Nanobody Variants Against a Microcystis DUF4258 Protein

How does a binder cover a surface on which hydrophobic side chains lie among carboxylates? Nonpolar groups favor burial, while charged groups resist losing water unless they gain a polar partner. This site on a DUF4258 domain-containing protein from Microcystis presented both, along with a strand offering backbone hydrogen bonds.

Target sequence: MNYQLSLHAQEQIEQREIPLAMVESVLVSPQQLIPQSDGTKVYQSQLDWGMEKIYLLRLVVRDEIEPWLVVTVYKTSKISKYWRTP

Starting nanobody (VHH): QVQLVESGGGMVQPGGSLRLSCAASGFTDSNYWMSWVRRAPGKGPEWVSTINKKGTKTYYADSVKGRFTISRDNAKNTLYLQMNSLKPEDTALYYCARYVVNKGTGLVEIHWGQGTQVTVSS

In silico complex, binder last:
């Protein structure tokens, strides 16, 4: 797949040391996909960051354009705040 | 120019082990994370593991945790994947990969090697 990162997303990836392979894995196969009112969607997955630390990786994505645009990337330990339960 | 050459694949019985190598040439800096990605028959690419330039941070897909170990030897410019307790589901073409972001456009590019085949069957 082809995708691009906003400048903000690039800065977050660098600052938080987020592997691009993890970002791609969430784009390809998100554990949850949550539509937003502004037309973006949140692609998110819980991922093992090593040393028994699980973080939620959240991507705000415009997937209705080509290439897809990753607007923002969030890595957070506050999983229950964002995780959707049935 | 960065070139990536995978080796070490082969046929092995379930429960067996293999060690993959990826010889990298060209220039790398601290901003290049290296990954293993696999493509099983009839499936798209699946991320397997990632390691930072210094080898101090490693990450694994849930499907391989506890069985696979990524490492690198920077003196040899070589990336490794030690695969233990192999299962038929691990059968795939394995690539080492480098992800690069074009700063002007934000486009993400992936540099691949040719891949090395791993086949796990009885």
């Amino acid at each position: 797949m082809n995708y691009q990162l906003s400048l903000h997303a690039q800065e977050q990836i660098e600052q938080r040391e987020i592997p691009l392979a993890m970002v791609e894995s969430v784009l390809v196969s998100p554990q949850q996909l949550i539509p937003q009112s502004d037309g973006t969607k949140v692609y998110q997955s819980q991922l093992d960051w090593g040393m028994e630390k699980i973080y939620l990786l959240r991507l705000v994505v415009r997937d209705e354009i080509e290439p897809w645009l990753v607007v923002t990337v969030y890595k957070t330990s506050k999983i229950s705040k964002y995780w959707r339960t049935p | 120019q960065v070139q990536l050459v995978e080796s070490g694949g082969g046929m092995v019985q379930p429960g067996g082990s293999l060690r993959l190598s990826c010889a990298a040439s060209g220039f790398t800096d601290s901003n290049y994370w290296m990954s293993w990605v696999r493509r099983a028959p009839g499936k798209g690419p699946e991320w397997v593991s990632t390691i930072n330039k210094k080898g101090t941070k490693t990450y694994y897909a849930d499907s391989v945790k506890g069985r696979f170990t990524i490492s690198r030897d920077n003196a040899k410019n070589t990336l490794y994947l030690q695969m233990n307790s192999l299962k038929p589901e691990d059968t795939a073409l394995y690539y080492c990969a480098r992800y690069v972001v074009n700063k002007g456009t934000g486009l993400v590019e992936i540099h691949w090697g040719q891949g090395t085949q791993v086949t796990v069957s009885s």

All structures and effects described here came from a structure prediction model, not from measurement, and real binding may differ. Numbering is sequential along each chain rather than by an antibody scheme, and residues belong to the nanobody unless marked as the target's.

In the starting design, CDR3 residues G106 and V108 paired with the backbone of target L5 and Y3, while Y99 lay against the helix bearing target L20, A21 and E24. W33, T50 and Y59 gathered around target P19, and K57 and K65 formed salt bridges with target E17 and D48, respectively. Each mutant was compared with its parent, the best design up to that point.

1. V101L/G104K ranked about the same as the parent and was not kept. In CDR3, valine had touched target L5, Q10 and L20, whereas leucine reached only the first two. Position 104 made no lasting contact in either form, and W33 lost target E17. These small losses appeared tolerable.

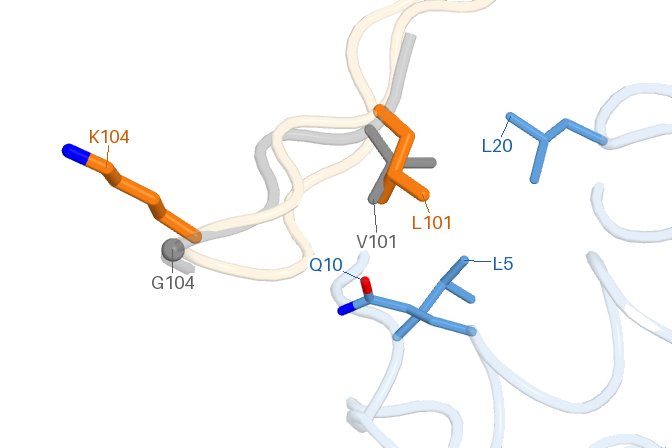
V101L/G104K near target L5, Q10 and L20, with old side chains gray, new ones orange and target residues blue. Only one of the repeated predictions is pictured each time, with dashes for its possible hydrogen bonds; a bond that most other predictions lack is treated as absent in the text.

2. Y99R/L107I was predicted to bind far worse. Tyrosine had covered target L20, A21 and E24, and leucine, also in CDR3, had met target Q4 and P67. The mutant could not be placed reliably on the target, so there were no new contacts to interpret.

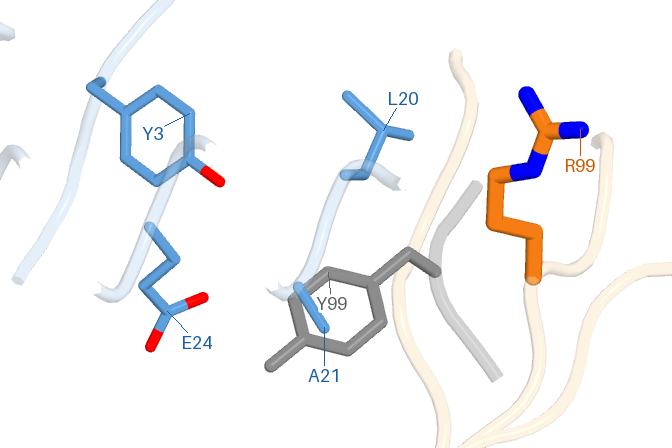
Y99R, overlaid on the parent's pose, with target Y3, L20, A21 and E24.

3. W33Q/I110T was predicted to be harmless, and the parent stayed. In CDR1, glutamine kept tryptophan's contact with target P19, lost target E17 and hydrogen-bonded to the backbone of target L20. CDR3 position 110 only grazed target E24 either way. A large ring at 33 seemed dispensable.

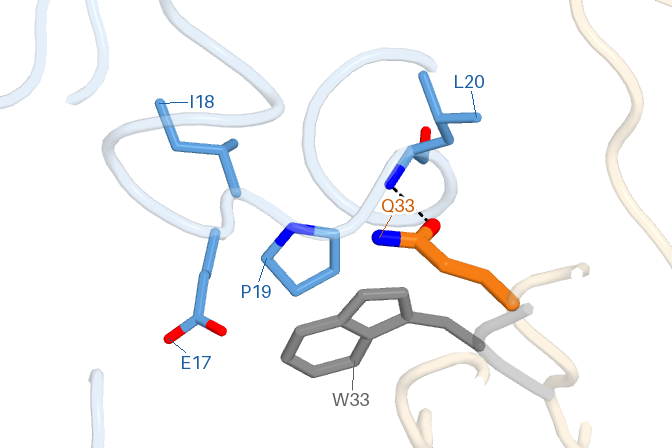
W33Q with target E17, I18, P19 and L20.

4. V100T/I110V ranked better and became the parent. Neither residue at CDR3 position 100 engaged the target consistently, and valine at 110 brushed target E24 as lightly as isoleucine had. These contacts did not explain the gain.

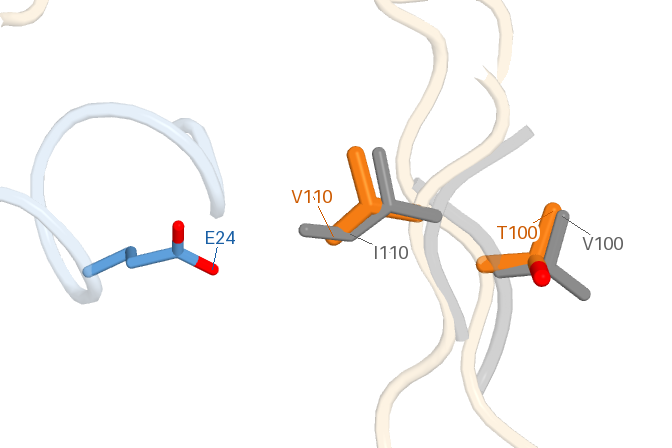
V100T/I110V with target E24.

5. Y99E/T105D ranked far worse. In this parent, tyrosine both covered the helix and hydrogen-bonded to target E24. Glutamate still touched target L20 and bonded to the backbone of target A21, but set a negative charge beside target E24. In CDR3, position 105 kept its backbone hydrogen bond to target Q4, so repulsion and the missing ring were the likelier causes.

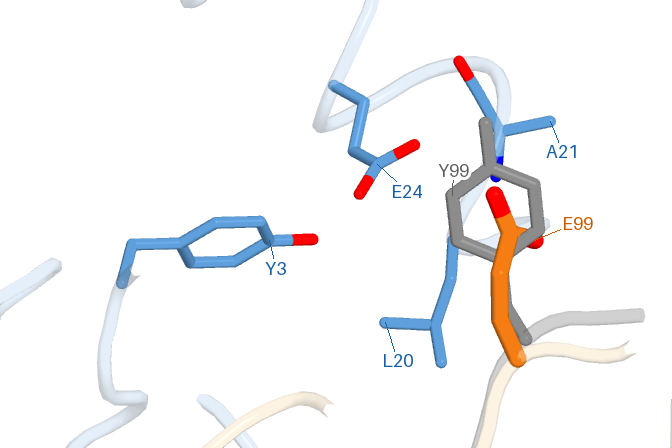
Y99E with target Y3, L20, A21 and E24.

6. With N31V/K57N, predicted binding was far worse. In CDR2, lysine's salt bridge to target E17 became a neutral hydrogen bond, and elsewhere T105 lost its bond to target Q4. CDR1 position 31 had no stable contact before or after, which suggested that the lost charge pairing mattered more.

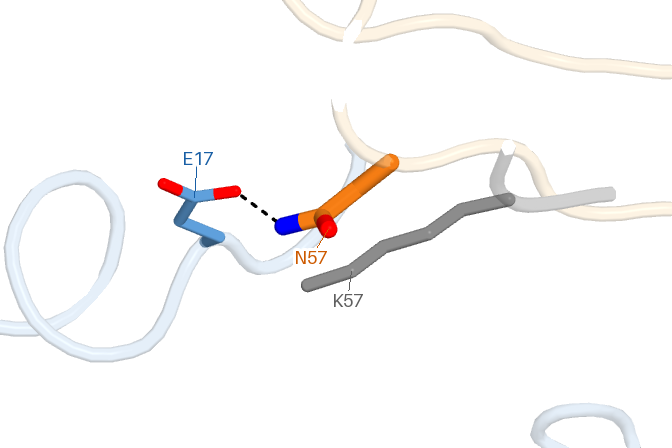
K57N with target E17.

7. N31L/T50Y ranked worse. Position 31 again stayed out of the interface. In CDR2, threonine had rested against target P19, while tyrosine met target A21 and M22 instead. W47 lost target M22, K65 lost its packing against target D48, and T105 lost its bond to target Q4. The bulky ring may have displaced its neighbors.

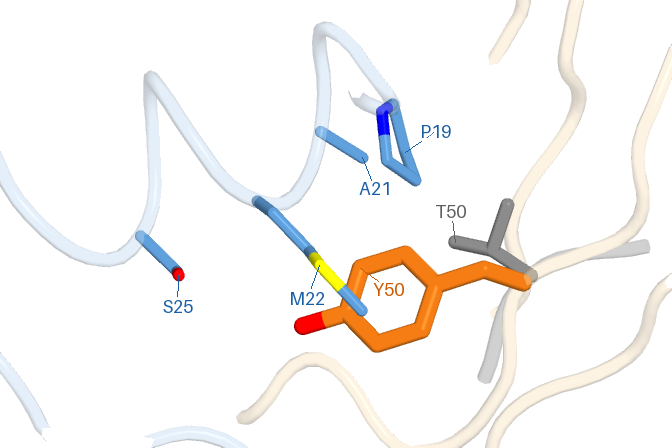
T50Y with target P19, A21, M22 and S25.

8. K103H/V110R was predicted to be helpful and became the parent. In CDR3, histidine hydrogen-bonded to target Q10, which lysine had only skimmed. Arginine turned a glancing contact with target E24 into packing and a salt bridge, and also bonded to the backbone of target M1, although Y99 lost its hydrogen bond to target E24. A long cation plausibly suited this acidic spot, but either mutation could have contributed.

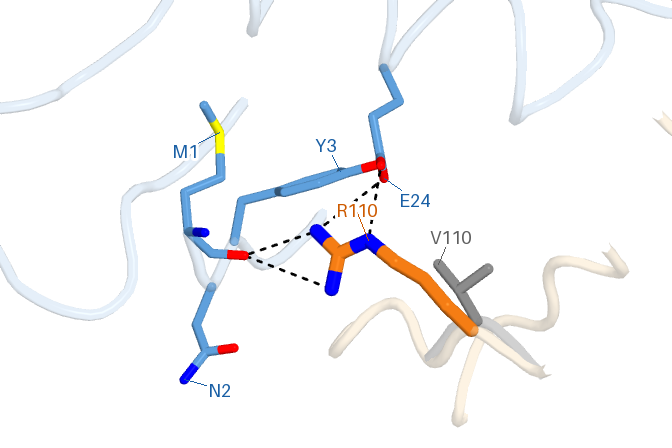
V110R with target M1, N2, Y3 and E24.

9. Y99S/R110G ranked far worse. It removed both the ring that covered target L20, A21 and E24 and the arginine that reached target M1 and E24. No dependable binding arrangement emerged, perhaps because such small residues left the helix uncovered.

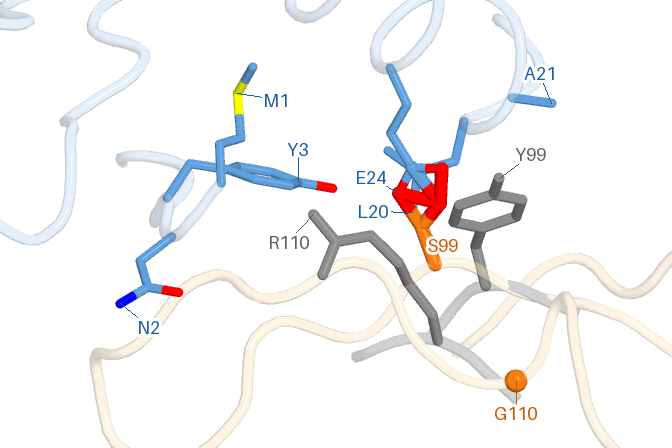
Y99S/R110G with target M1, Y3, L20, A21 and E24.

10. Y59F/R110W was predicted to be very harmful. In CDR2, phenylalanine preserved tyrosine's contacts with target P19, M22 and W49. Tryptophan lay against target L20 and E24 and hydrogen-bonded to the latter, without arginine's salt bridge or bond to target M1. W47, T50 and K65 lost packing contacts, while K53 gained a salt bridge to target E14 and K57 gained packing against target E17. The large indole may have shifted the binder.

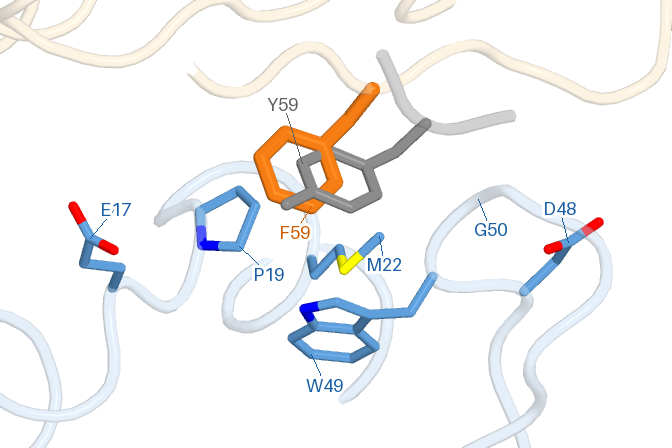
Y59F with target P19, M22, D48 and W49.

11. D29F/H103K ranked better and was carried forward as the parent. CDR1 position 29 made no persistent contact as either residue. The restored lysine gave up histidine's hydrogen bond to target Q10 and only grazed target Q10 and E14. That bond seemed unnecessary, and the contacts left the improvement unexplained.

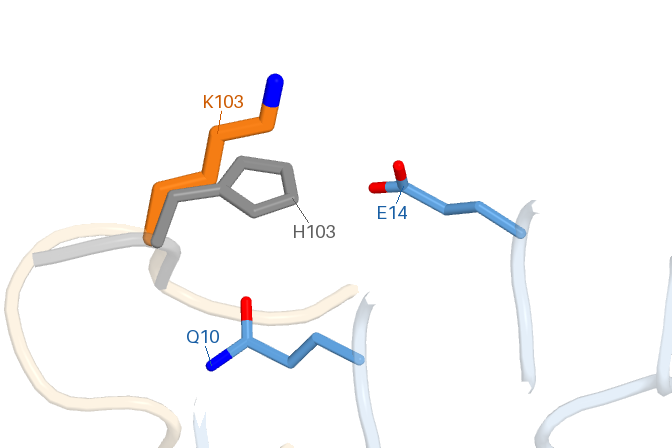
H103K with target Q10 and E14.

12. Y59N/T105V was predicted to bind worse. Asparagine kept target M22 and bonded to the backbone of target D48, but lost the ring's contacts with target P19 and W49. Valine retained the backbone bond to target Q4. Elsewhere, L107 lost target P67 and V108 lost its backbone pairing with target Y3. A polar bond was probably a poor exchange for broad aromatic packing.

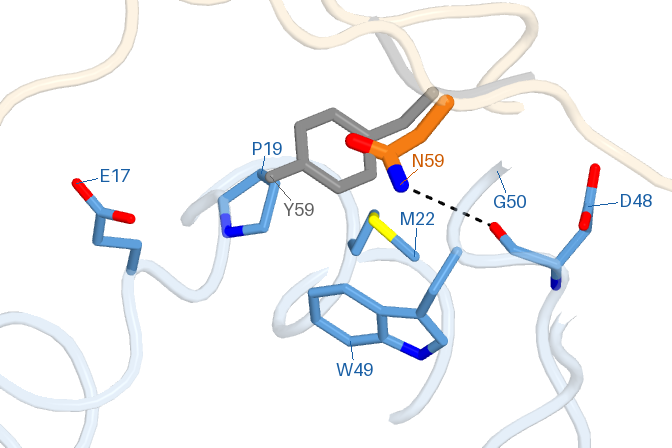
Y59N with target P19, M22, D48 and W49.

13. T50P/L107Y ranked worse. Proline added target M22 to the existing contact with target P19, and tyrosine added target Y3 to target Q4 and P67. However, V108 and R110 lost their bonds to the backbone of target Y3 and M1, and W47 moved from target M22 to target E24 and V28. The extra packing may have come at the expense of alignment along the strand.

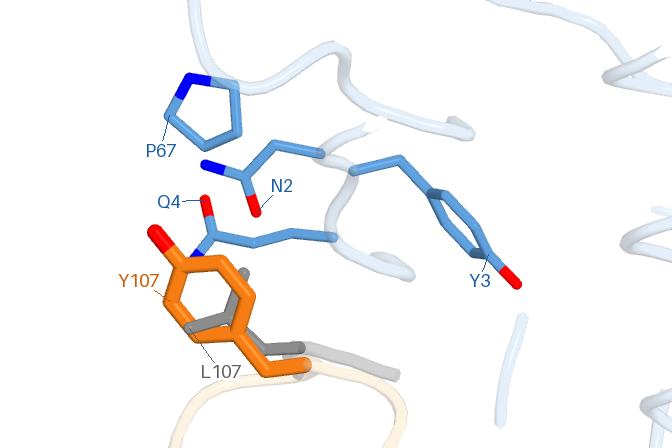
L107Y with target N2, Y3, Q4 and P67.

14. For Y99D/R110I, the ranking was far worse. Aspartate touched target L20 and bonded to the backbone of target A21, but put a like charge beside target E24, where the ring had lain. Isoleucine kept contact with target E24 without arginine's polar bonds. The resemblance to mutant 5 pointed toward the acid at 99.

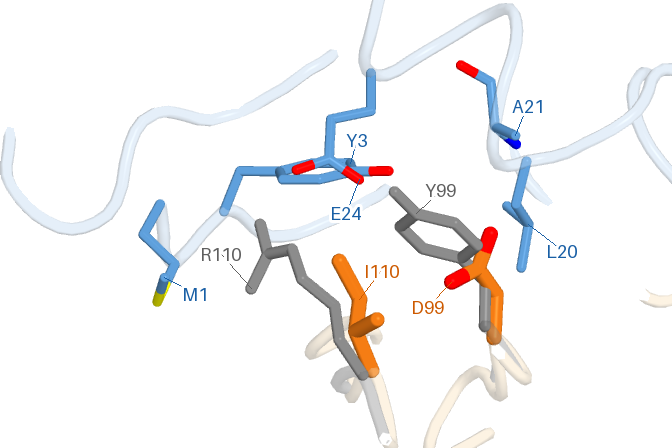
Y99D/R110I with target M1, Y3, L20, A21 and E24.

15. K57Y/Y59S was predicted to bind far worse. Tyrosine at 57 traded the salt bridge with target E17 for packing and hydrogen bonds with target W49. Serine lost the ring's hold on target P19, M22 and W49, scarcely reaching target M22 and D48. L107 also lost target P67, and V108 its backbone bond to target Y3. A ring at 57 apparently could not replace the original pair.

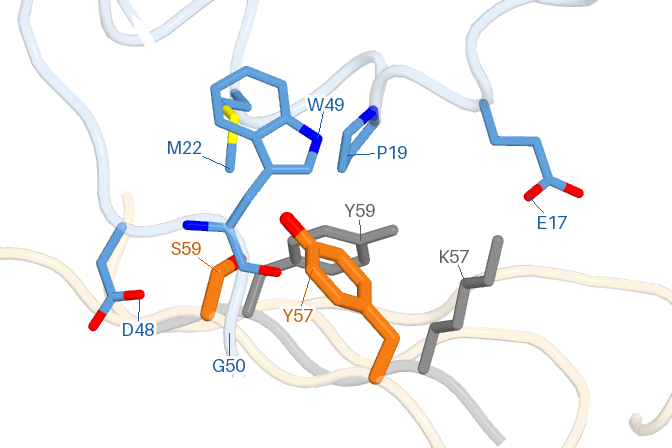
K57Y/Y59S with target E17, P19, M22, D48 and W49.

16. Y59F/V101I left the ranking essentially unchanged and was not adopted. Phenylalanine kept target P19, M22 and W49, and isoleucine kept target L5, Q10 and L20, though V108 lost its backbone bond to target Y3. The hydroxyl at 59 thus looked optional, making R110W the likelier source of harm in mutant 10.

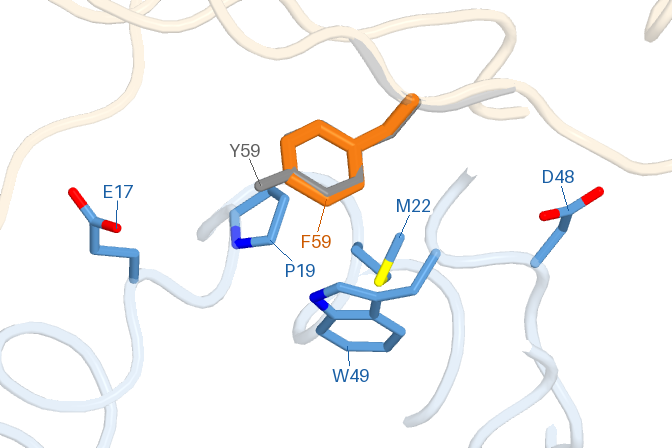
Y59F with target E17, P19, M22, D48 and W49.

17. S35Y/Y99E was predicted to be very harmful. In CDR1, serine had brushed target A21, while tyrosine found no lasting partner. Glutamate at 99 kept only target L20 of the ring's packing partners and again sat near the negative charge of target E24. W47 lost target M22 and S25, and T50 lost target P19. The acid was again a probable cause, though bulk at 35 may have added to it.

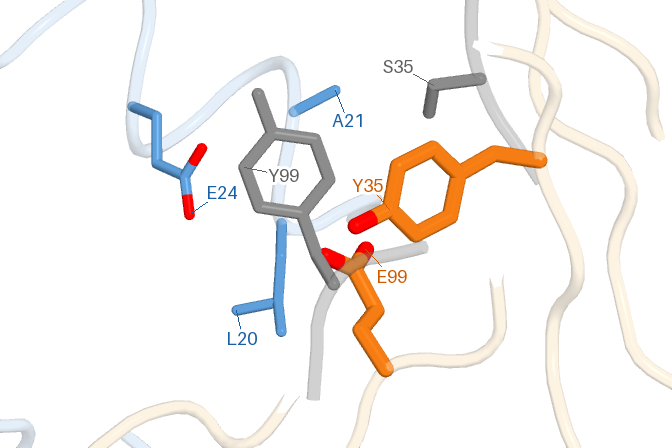
S35Y/Y99E with target L20, A21 and E24.

18. W33E/R110I ranked about level with the parent, which was retained. Glutamate behaved as glutamine had, keeping target P19, losing target E17 and bonding to the backbone of target L20. Isoleucine gave up arginine's bonds to target M1 and E24 and only skimmed the latter. Unless the mutations offset each other, that salt bridge was not essential, and Y99D probably explained mutant 14.

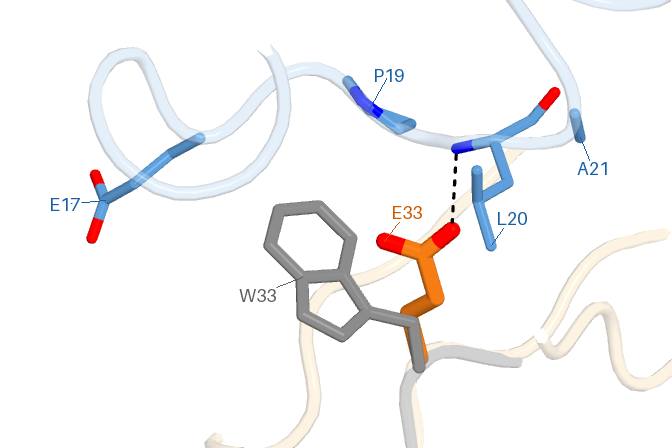
W33E with target E17, P19, L20 and A21.

The best design overall was mutant 11, which differed from the start by D29F/V100T/I110R. It ranked far better than the starting nanobody, and its interface was predicted with confidence.

Final sequence: QVQLVESGGGMVQPGGSLRLSCAASGFTFSNYWMSWVRRAPGKGPEWVSTINKKGTKTYYADSVKGRFTISRDNAKNTLYLQMNSLKPEDTALYYCARYTVNKGTGLVERHWGQGTQVTVSS

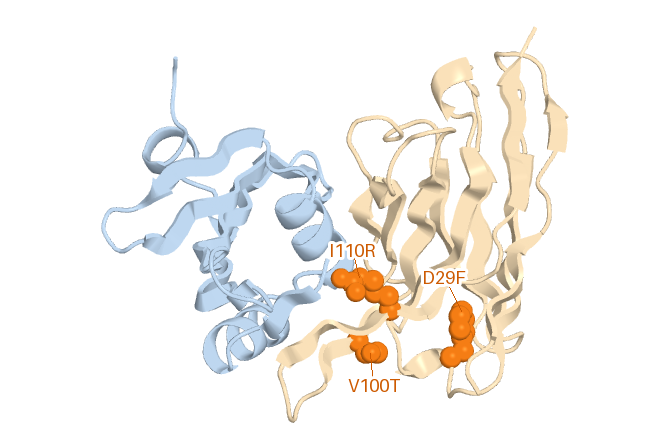
The final complex, with the target pale blue, the binder pale orange and the side chains that differ from the start as orange spheres.

For this target, the predictions favored aromatic rings over the hydrophobic patches and positive charges near the acids, although mutations always came in pairs, so single-position preferences remain inferences. The clearest were tyrosine at 99 against target L20, A21 and E24, tyrosine or phenylalanine at 59 against target P19, M22 and W49, and lysine at 57 opposite target E17. The best design also kept residues 105 to 108 along the target strand, framework W47 on the helix and framework K65 beside target D48. It had arginine at 110, though isoleucine was tolerated there, just as position 101 accepted other branched aliphatic residues and position 33 accepted glutamine or glutamate. The predictions argued against replacing Y99, notably with an acid, and against removing the charge at 57, putting small polar residues at 59, or introducing large aromatics at 50, 107 or 110.